Student: An arginine sits on a helix near the N-terminus of this target, a DUF1825 domain-containing protein from Caudoviricetes, in a site rich in methionine and glutamine.

The target sequence is: MSDFFKNEMVRGDIQEMAELQQYCMRAMMTFPALSPEKQYEYFDVLMTLIEKQKIFYTRLTLSDDEEAKEMLKSMRDGALLLGAEPGENLLEMFDDLLTKVEKMRAEAQRRMDA

The starting nanobody is: EVQLVESGGGVVQPGGSLRLSCAASGFTFDNYNPYWYRQAAGIERELIATIGLLGQIDYVDSVKGRFTISRDNSENTMYLQMNSLRAEDTGLYYCARSESAGGIGLYWGQGTLVTVSS

In silico complex, binder last:
């Protein structure tokens, strides 16, 4: 384990993102049955997860650590599997996802008010 | 190439025990959260156990007290000790890893079959 990954804040950030992901995956299993309030909460948590991933991605890109480069490659490979164009800036992909999720959260908010 | 290889499955009687192993290669195992899933015939894969980077452990209710997850970072291996096995534990057991820190996708092993039968 490299010095980058020995850092307690780095390890804590990874664990926190994993916990948010587990919440999102579980909520997606029952999404149509969720109340508008719970759908709003789901999108709010998902936006929080994407923001944390974006920040963590930036930390990886700024590191010279070889294990950080490995994880950065894993993030890029995952994006390609999800349909990102080869050579696409992943920071732009994260921003695009945030915009899309924000619109969905706004729709859930409208259903809460109706 | 990221690889996860499960082993230790087999046929066991109800009340018996098995220890599953998940050997990881092609990545730095210490830096990722691994998972155990299982799949019974005709059913979707079910997350049953996880062990986090900080030692956080979680189980689905149906296996609590019977199954124990562990990891050995020096061996790049995760384990699942299964005790007091029941017929409903029969299925294909997979280890998995997230594609990235909190990523949506998972890398899957090929699975190891566990059969609990009288």
């Amino acid at each position: 384990m490299s010095d980058f990954f020995k850092n307690e804040m780095v390890r804590g950030d990874i664990q926190e993102m994993a916990e948010l992901q587990q919440y999102c995956m579980r909520a997606m299993m029952t999404f149509p049955a969720l109340s508008p309030e719970k759908q709003y909460e789901y999108f709010d948590v998902l936006m929080t997860l994407i923001e944390k991933q974006k920040i963590f991605y930036t930390r990886l890109t700024l590191s010279d650590d070889e294990e950080a480069k490995e994880m950065l490659k894993s993030m890029r490979d995952g994006a390609l599997l999800l349909g990102a164009e080869p050579g696409e800036n992943l920071l732009e992909m994260f921003d695009d996802l945030l915009t899309k999720v924000e619109k969905m959260r706004a729709e859930a908010q409208r259903r809460m008010d109706a | 190439e990221v690889q996860l290889v499960e082993s230790g499955g087999g046929v066991v009687q109800p009340g018996g025990s098995l220890r599953l192993s998940c050997a990881a290669s092609g990545f730095t195992f210490d830096n990722y959260n691994p998972y155990w899933y299982r799949q019974a015939a005709g059913i979707e894969r079910e997350l049953i156990a996880t062990i986090g980077l900080l030692g956080q452990i979680d189980y689905v209710d149906s296996v609590k007290g019977r199954f124990t997850i562990s990891r050995d970072n020096s061996e790049n291996t995760m384990y699942l000790q299964m005790n007091s096995l029941r017929a409903e534990d029969t299925g294909l057991y997979y280890c998995a890893r997230s594609e990235s820190a909190g990523g949506i996708g998972l890398y899957w092993g090929q699975g190891t079959l566990v059969t609990v039968s009288s």

How should I read the comparisons?

Tutor: The structures and the direction of every binding change are computed, and none is confirmed by measurement. Each design is made from the current lead and compared with it. Numbering runs sequentially along each chain, not by an antibody scheme, and substitutions are always in the binder.

Student: What does G102T in CDR3 do?

Tutor: It scores below the starting design. The backbone of Gly102 hydrogen-bonds to target Gln53, whereas the threonine variant cannot be placed reliably. A branched side chain may need room or backbone geometry that this position cannot offer.

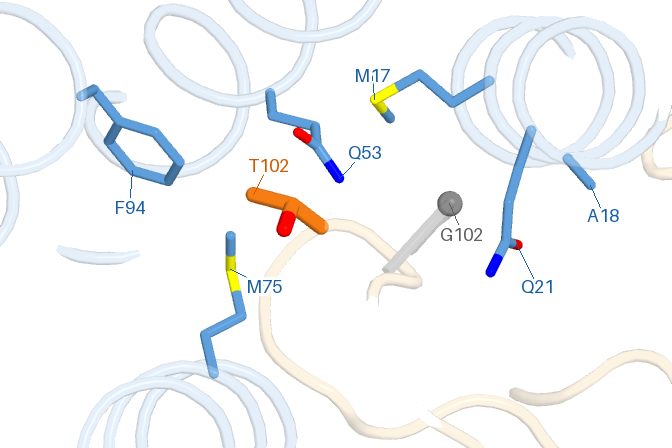
G102T is laid onto the earlier pose, with the old residue gray, the new one orange and target residues, including Gln21 and Gln53, blue. Throughout, dashed lines are the polar contacts of just the one model drawn; some don't hold up in repeat predictions, and the text doesn't count them.

Student: And S100D, in the same loop?

Tutor: Predicted affinity falls. Ser100 rests against target Met75. There is no trustworthy pose for the aspartate, but putting a charge beside a nonpolar methionine is plausibly costly.

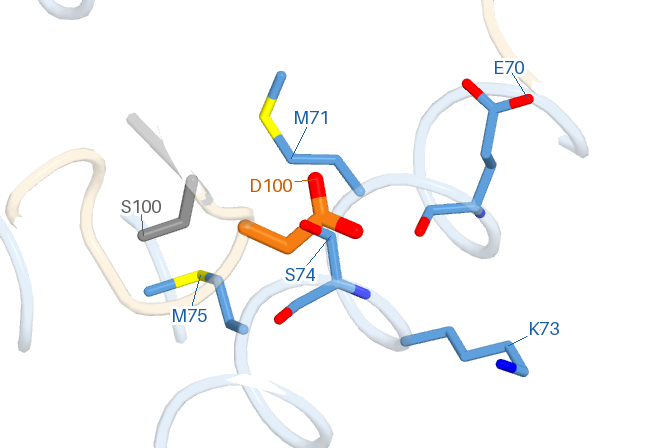
S100D is shown with target Met71, Ser74 and Met75.

Student: What about N31S/Y35L/Y107E, spanning CDR1 and CDR3?

Tutor: The combination is expected to hurt. Asn31 lies against target Phe5 and hydrogen-bonds to Glu67, Tyr35 meets target Gln22, and Tyr107 grazes target Ser74 and Asp77. The new arrangement is uncertain, and this design cannot apportion the blame.

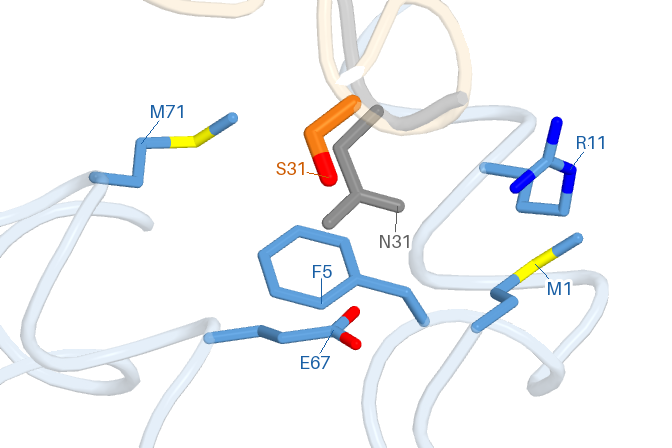
N31S is shown with target Phe5, Arg11 and Glu67.

Student: How does Y35L fare alone?

Tutor: Computed binding goes down. No dependable pose emerges, so I can only infer that leucine replaces the broad ring against target Gln22 poorly.

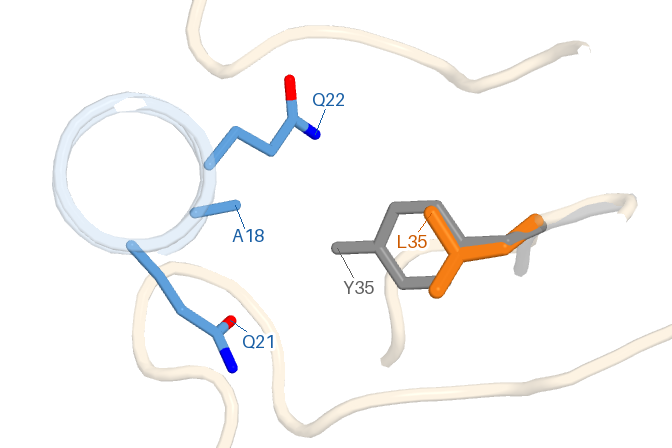
Y35L appears beside target Ala18, Gln21 and Gln22.

Student: What happens with I104N in CDR3?

Tutor: It is expected to reduce affinity. Ile104 hydrogen-bonds to target Gln21 through its backbone, which asparagine could also do. With the variant's placement unresolved, the contacts do not explain the loss.

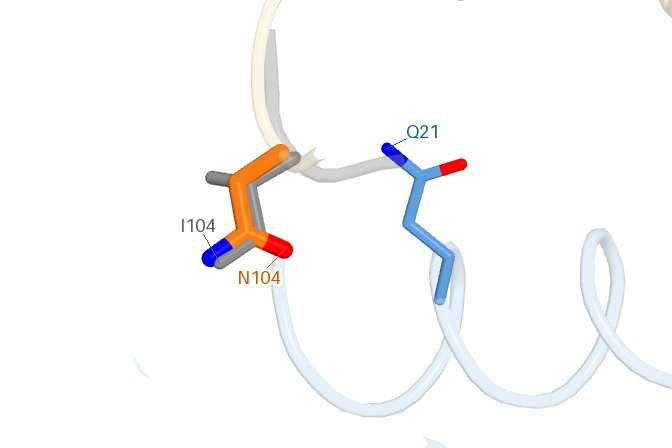
I104N appears beside target Gln21.

Student: Suppose CDR3 takes R97F/G102D/G105A.

Tutor: That scores below the current lead, still the starting design. Arg97 hydrogen-bonds to target Ser74, the Gly102 backbone bonds to target Gln53, and Gly105 brushes target Gln21. Losing arginine's donors or the glycines' flexibility could matter, but there is no clear pose, and the effects cannot be separated.

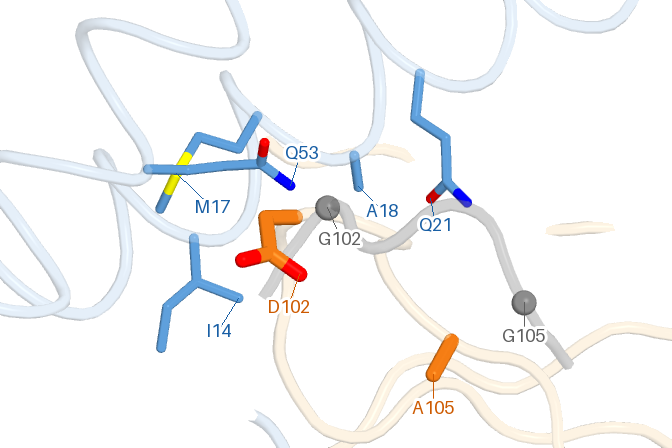
G102D/G105A is shown with target Met17, Gln21 and Gln53.

Student: What does Y35W do in CDR1?

Tutor: Predicted affinity is about unchanged, and tyrosine stays. Tryptophan lies against target Gln21 and Met25 instead of Gln22. Taken with the leucine result, this suggests that a broad aromatic face is useful here and that either ring supplies it.

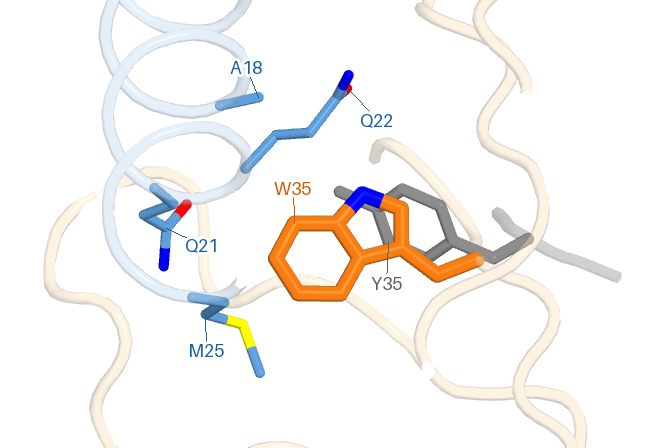
Y35W is drawn with target Gln21, Gln22 and Met25.

Student: How about G52Q in CDR2?

Tutor: It is expected to hurt. Gly52 only skims target Gln15, and the glutamine variant has no convincing placement. Crowding is a possible cause, though no contact demonstrates it.

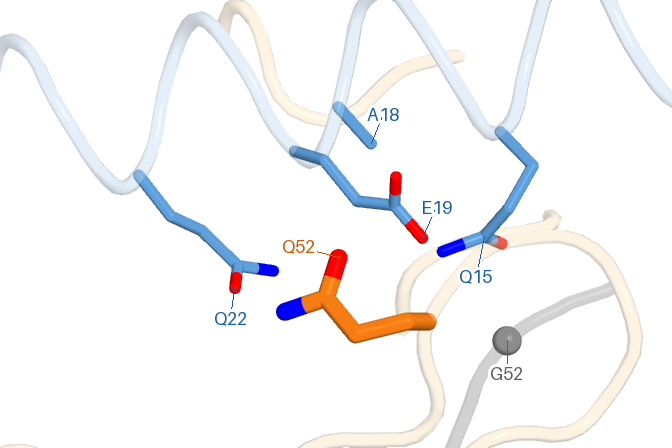
G52Q appears with target Gln15, Ala18 and Glu19.

Student: And D30F in CDR1?

Tutor: Computed binding goes down. The Asp30 backbone hydrogen-bonds to target Arg11. Where phenylalanine would sit is unclear, but it removes a negative charge that may suit the neighboring arginine.

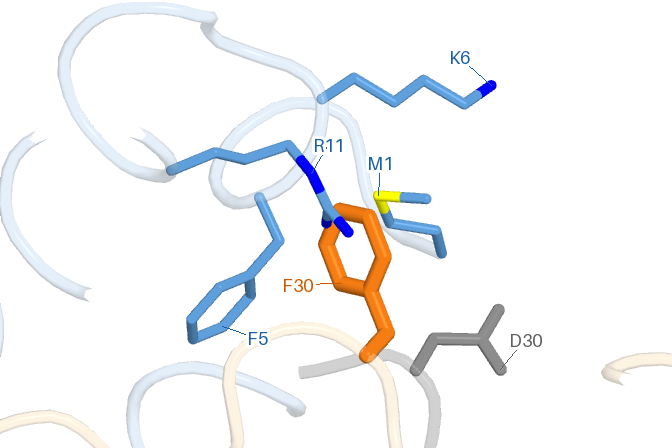
D30F is shown with target Met1, Phe5, Lys6 and Arg11.

Student: What comes of Q56M in CDR2?

Tutor: Predicted affinity falls. Gln56 rests on target Gln15, and the variant yields no reliable complex. Methionine has a similar length but lacks the amide, so this spot may prefer a polar group.

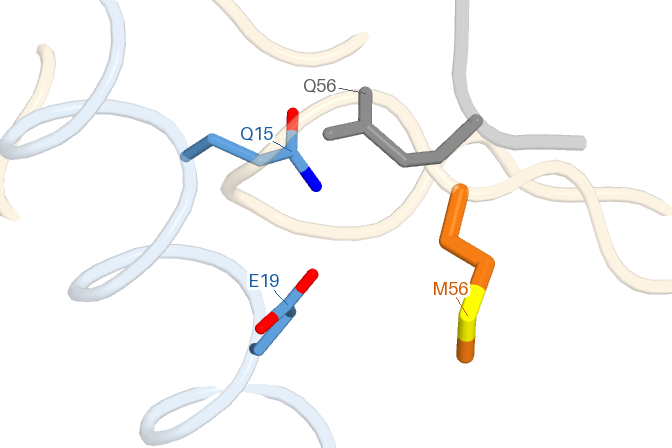
Q56M appears beside target Gln15 and Glu19.

Student: What about L54G, also in CDR2?

Tutor: It scores far above the starting design and becomes the current lead. Leu54 grazes target Arg11, Gly12 and Gln15, while glycine keeps only a faint touch on Gln15. The larger changes lie elsewhere. Binder Asn31 gains a hydrogen bond to target Arg11, and binder Asn33 switches its bond from target Gln15 to the backbone of Ala18. Target Glu70 loses its bonds to binder Thr28 and meets binder Val2 instead. Removing a bulky side chain that contributes little may let the loops settle more favorably.

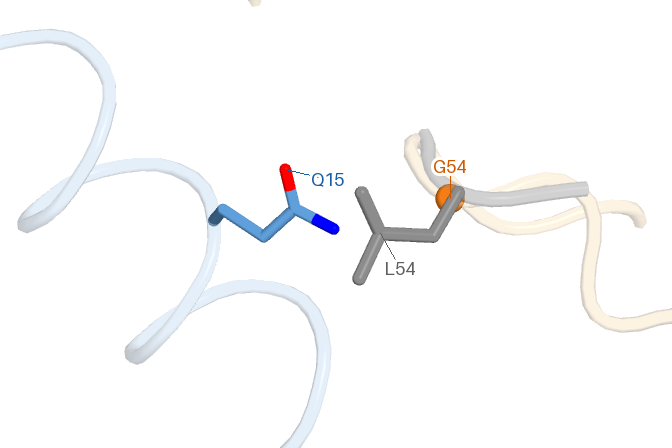
L54G is shown with target Gln15, the old binder laid onto the new pose.

Student: With Gly54 carried forward, what does N31L do?

Tutor: It is expected to reduce affinity. Leucine keeps the contact with target Phe5 but cannot reproduce asparagine's hydrogen bond to Arg11. Binder Asp30 trades its backbone bond to that arginine for a salt bridge, and target Glu70 loses contacts with binder Val2 and Tyr32. The amide seems to support a wider polar network.

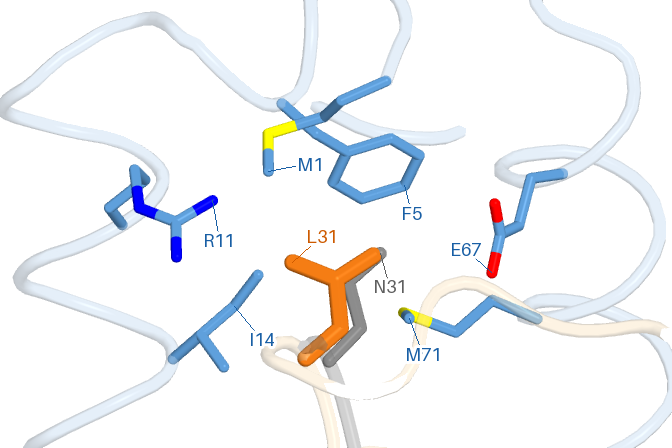
N31L is drawn with target Phe5, Arg11 and Glu67.

Student: And S100E in CDR3?

Tutor: Computed binding goes down sharply. Serine contacts target Met75, and no credible pose replaces that arrangement. Both acids fare badly here, which suggests that these surroundings disfavor negative charge at either side-chain length.

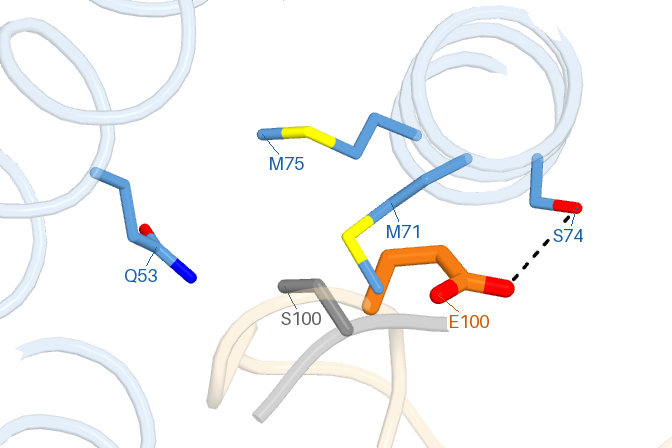
S100E appears with target Gln53, Met71, Ser74 and Met75.

Student: How does N33L/S100M/A101I compare?

Tutor: Predicted affinity rises, and this becomes the current lead. In CDR1, Leu33 gives up asparagine's hydrogen bonds to target Ala18 and Gln21 and nestles against Ala18, Gln21 and Gln22. In CDR3, Met100 extends serine's contact with target Met75 to Met17 and Met71. Ala101 touches target Ile14 and shares a backbone bond with Ala18, whereas Ile101 lies against target Gly78, Ala79, Leu82 and Phe94.

Binder Tyr35 and Glu99 also lose hydrogen bonds, to target Gln21 and Ser74 respectively. Burying more nonpolar surface probably outweighs these losses, but no single substitution can take the credit.

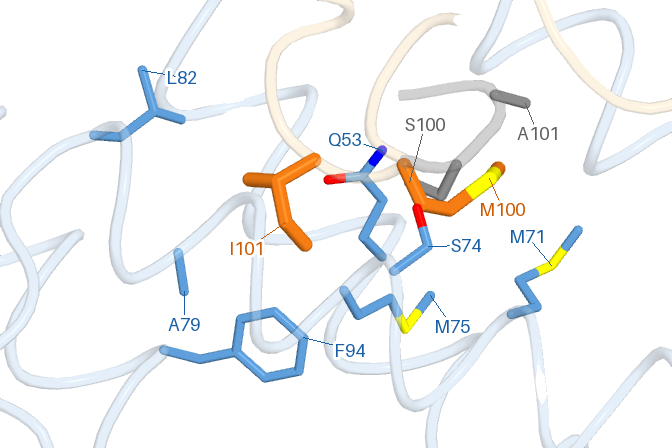
S100M/A101I is shown with target Met71, Met75, Leu82 and Phe94, the old binder laid onto the new pose.

Student: On that background, what does G102L do?

Tutor: It scores below the current lead. Gly102 lightly touches target Gln21, Leu46, Leu49 and Gln53. Leucine reaches target Leu82, while binder Ile101 loses target Gly78 and picks up Met93. As with threonine, added bulk may disturb how the loop sits, even when it makes a nonpolar contact.

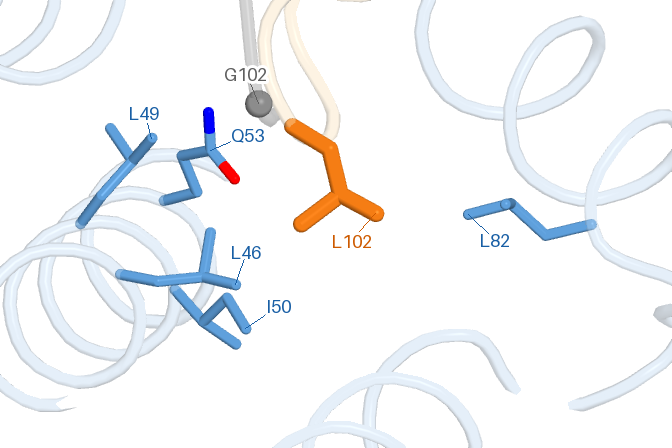
G102L appears with target Leu46, Leu49, Gln53 and Leu82.

Student: What about N31L/I57T/G102L, across all three loops?

Tutor: Predicted affinity falls steeply. Leu31 contacts target Phe5 and Met71, but the hydrogen bonds from binder positions 30 and 31 to target Arg11 both disappear. Leu102 now leans on target Leu46, and Thr57, like isoleucine, hardly reaches target Gln22. Each leucine substitution is unfavorable alone, so both probably contribute. The effect of threonine is unknown.

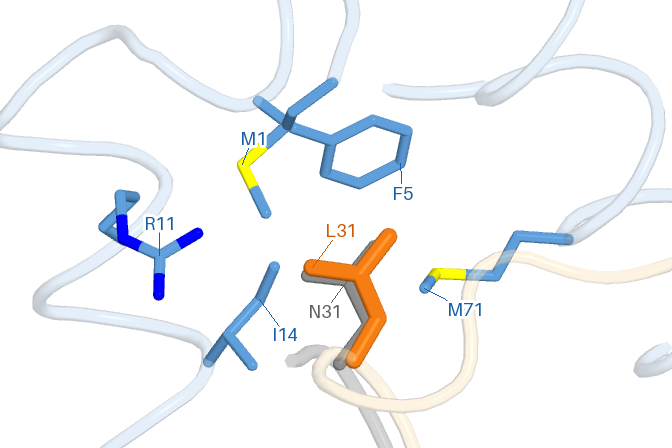
N31L is shown with target Phe5, Arg11 and Met71.

Student: And D30V/G52N/I101H?

Tutor: It is expected to hurt greatly. His101 loses isoleucine's contacts around target Leu82 and Phe94 and merely skims target Gln21 and Gln53. Val30 lacks aspartate's backbone bond to target Arg11 and scarcely meets Met1, while Asn52 gains a contact with target Gln15. The pose shifts, costing binder Asn31 its bond to target Arg11 and binder Leu33 its contacts with target Gln21 and Gln22. Polar histidine may suit the nonpolar patch poorly, though its effect is not isolated.

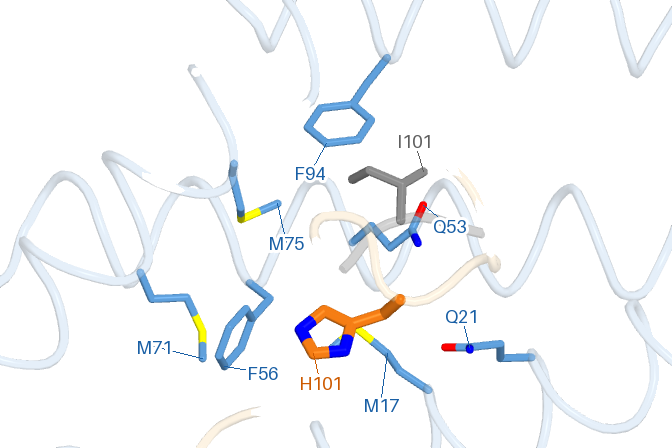
I101H is drawn with target Gln21, Gln53, Met75 and Phe94.

Student: Which design comes out best overall?

Tutor: The one carrying N33L/L54G/S100M/A101I. It scores far above the start, and its predicted interface is moderately confident.

Its sequence is: EVQLVESGGGVVQPGGSLRLSCAASGFTFDNYLPYWYRQAAGIERELIATIGLGGQIDYVDSVKGRFTISRDNSENTMYLQMNSLRAEDTGLYYCARSEMIGGIGLYWGQGTLVTVSS

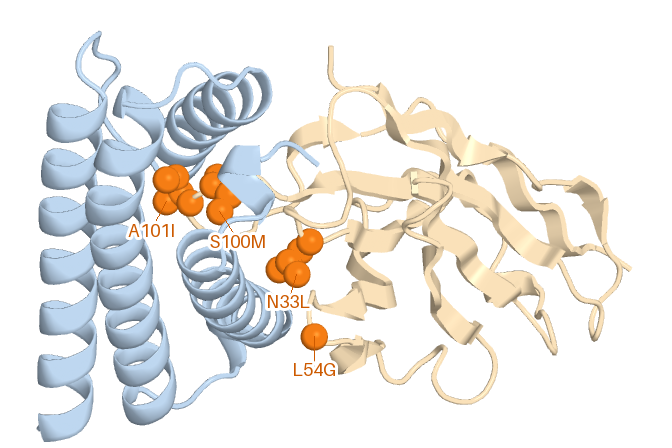
The whole final complex has the target pale blue, the binder pale orange and the side chains that differ from the start as orange spheres.

Student: So what does this target want from a binder?

Tutor: The predictions favor a nonpolar center. Binder Met100 lies among target Met17, Met71 and Met75, binder Ile101 against target Leu82 and Phe94, and binder Leu33 along target Ala18, Gln21 and Gln22, though the evidence supports these three only as a set.

Around that center they favor polar partners, especially binder Asp30 and Asn31 at target Arg11. The final model also has salt bridges from binder Arg97 to target Glu70 and from binder Asp58 to target Arg26, neither tested in isolation. Elsewhere in the binder, they favor an aromatic ring at 35, glycine at 52, 54 and 102, and keeping Gln56 and Ile104.

They weigh against acids at 100, added bulk at those glycines, and nonpolar replacements for the residues that meet target Arg11.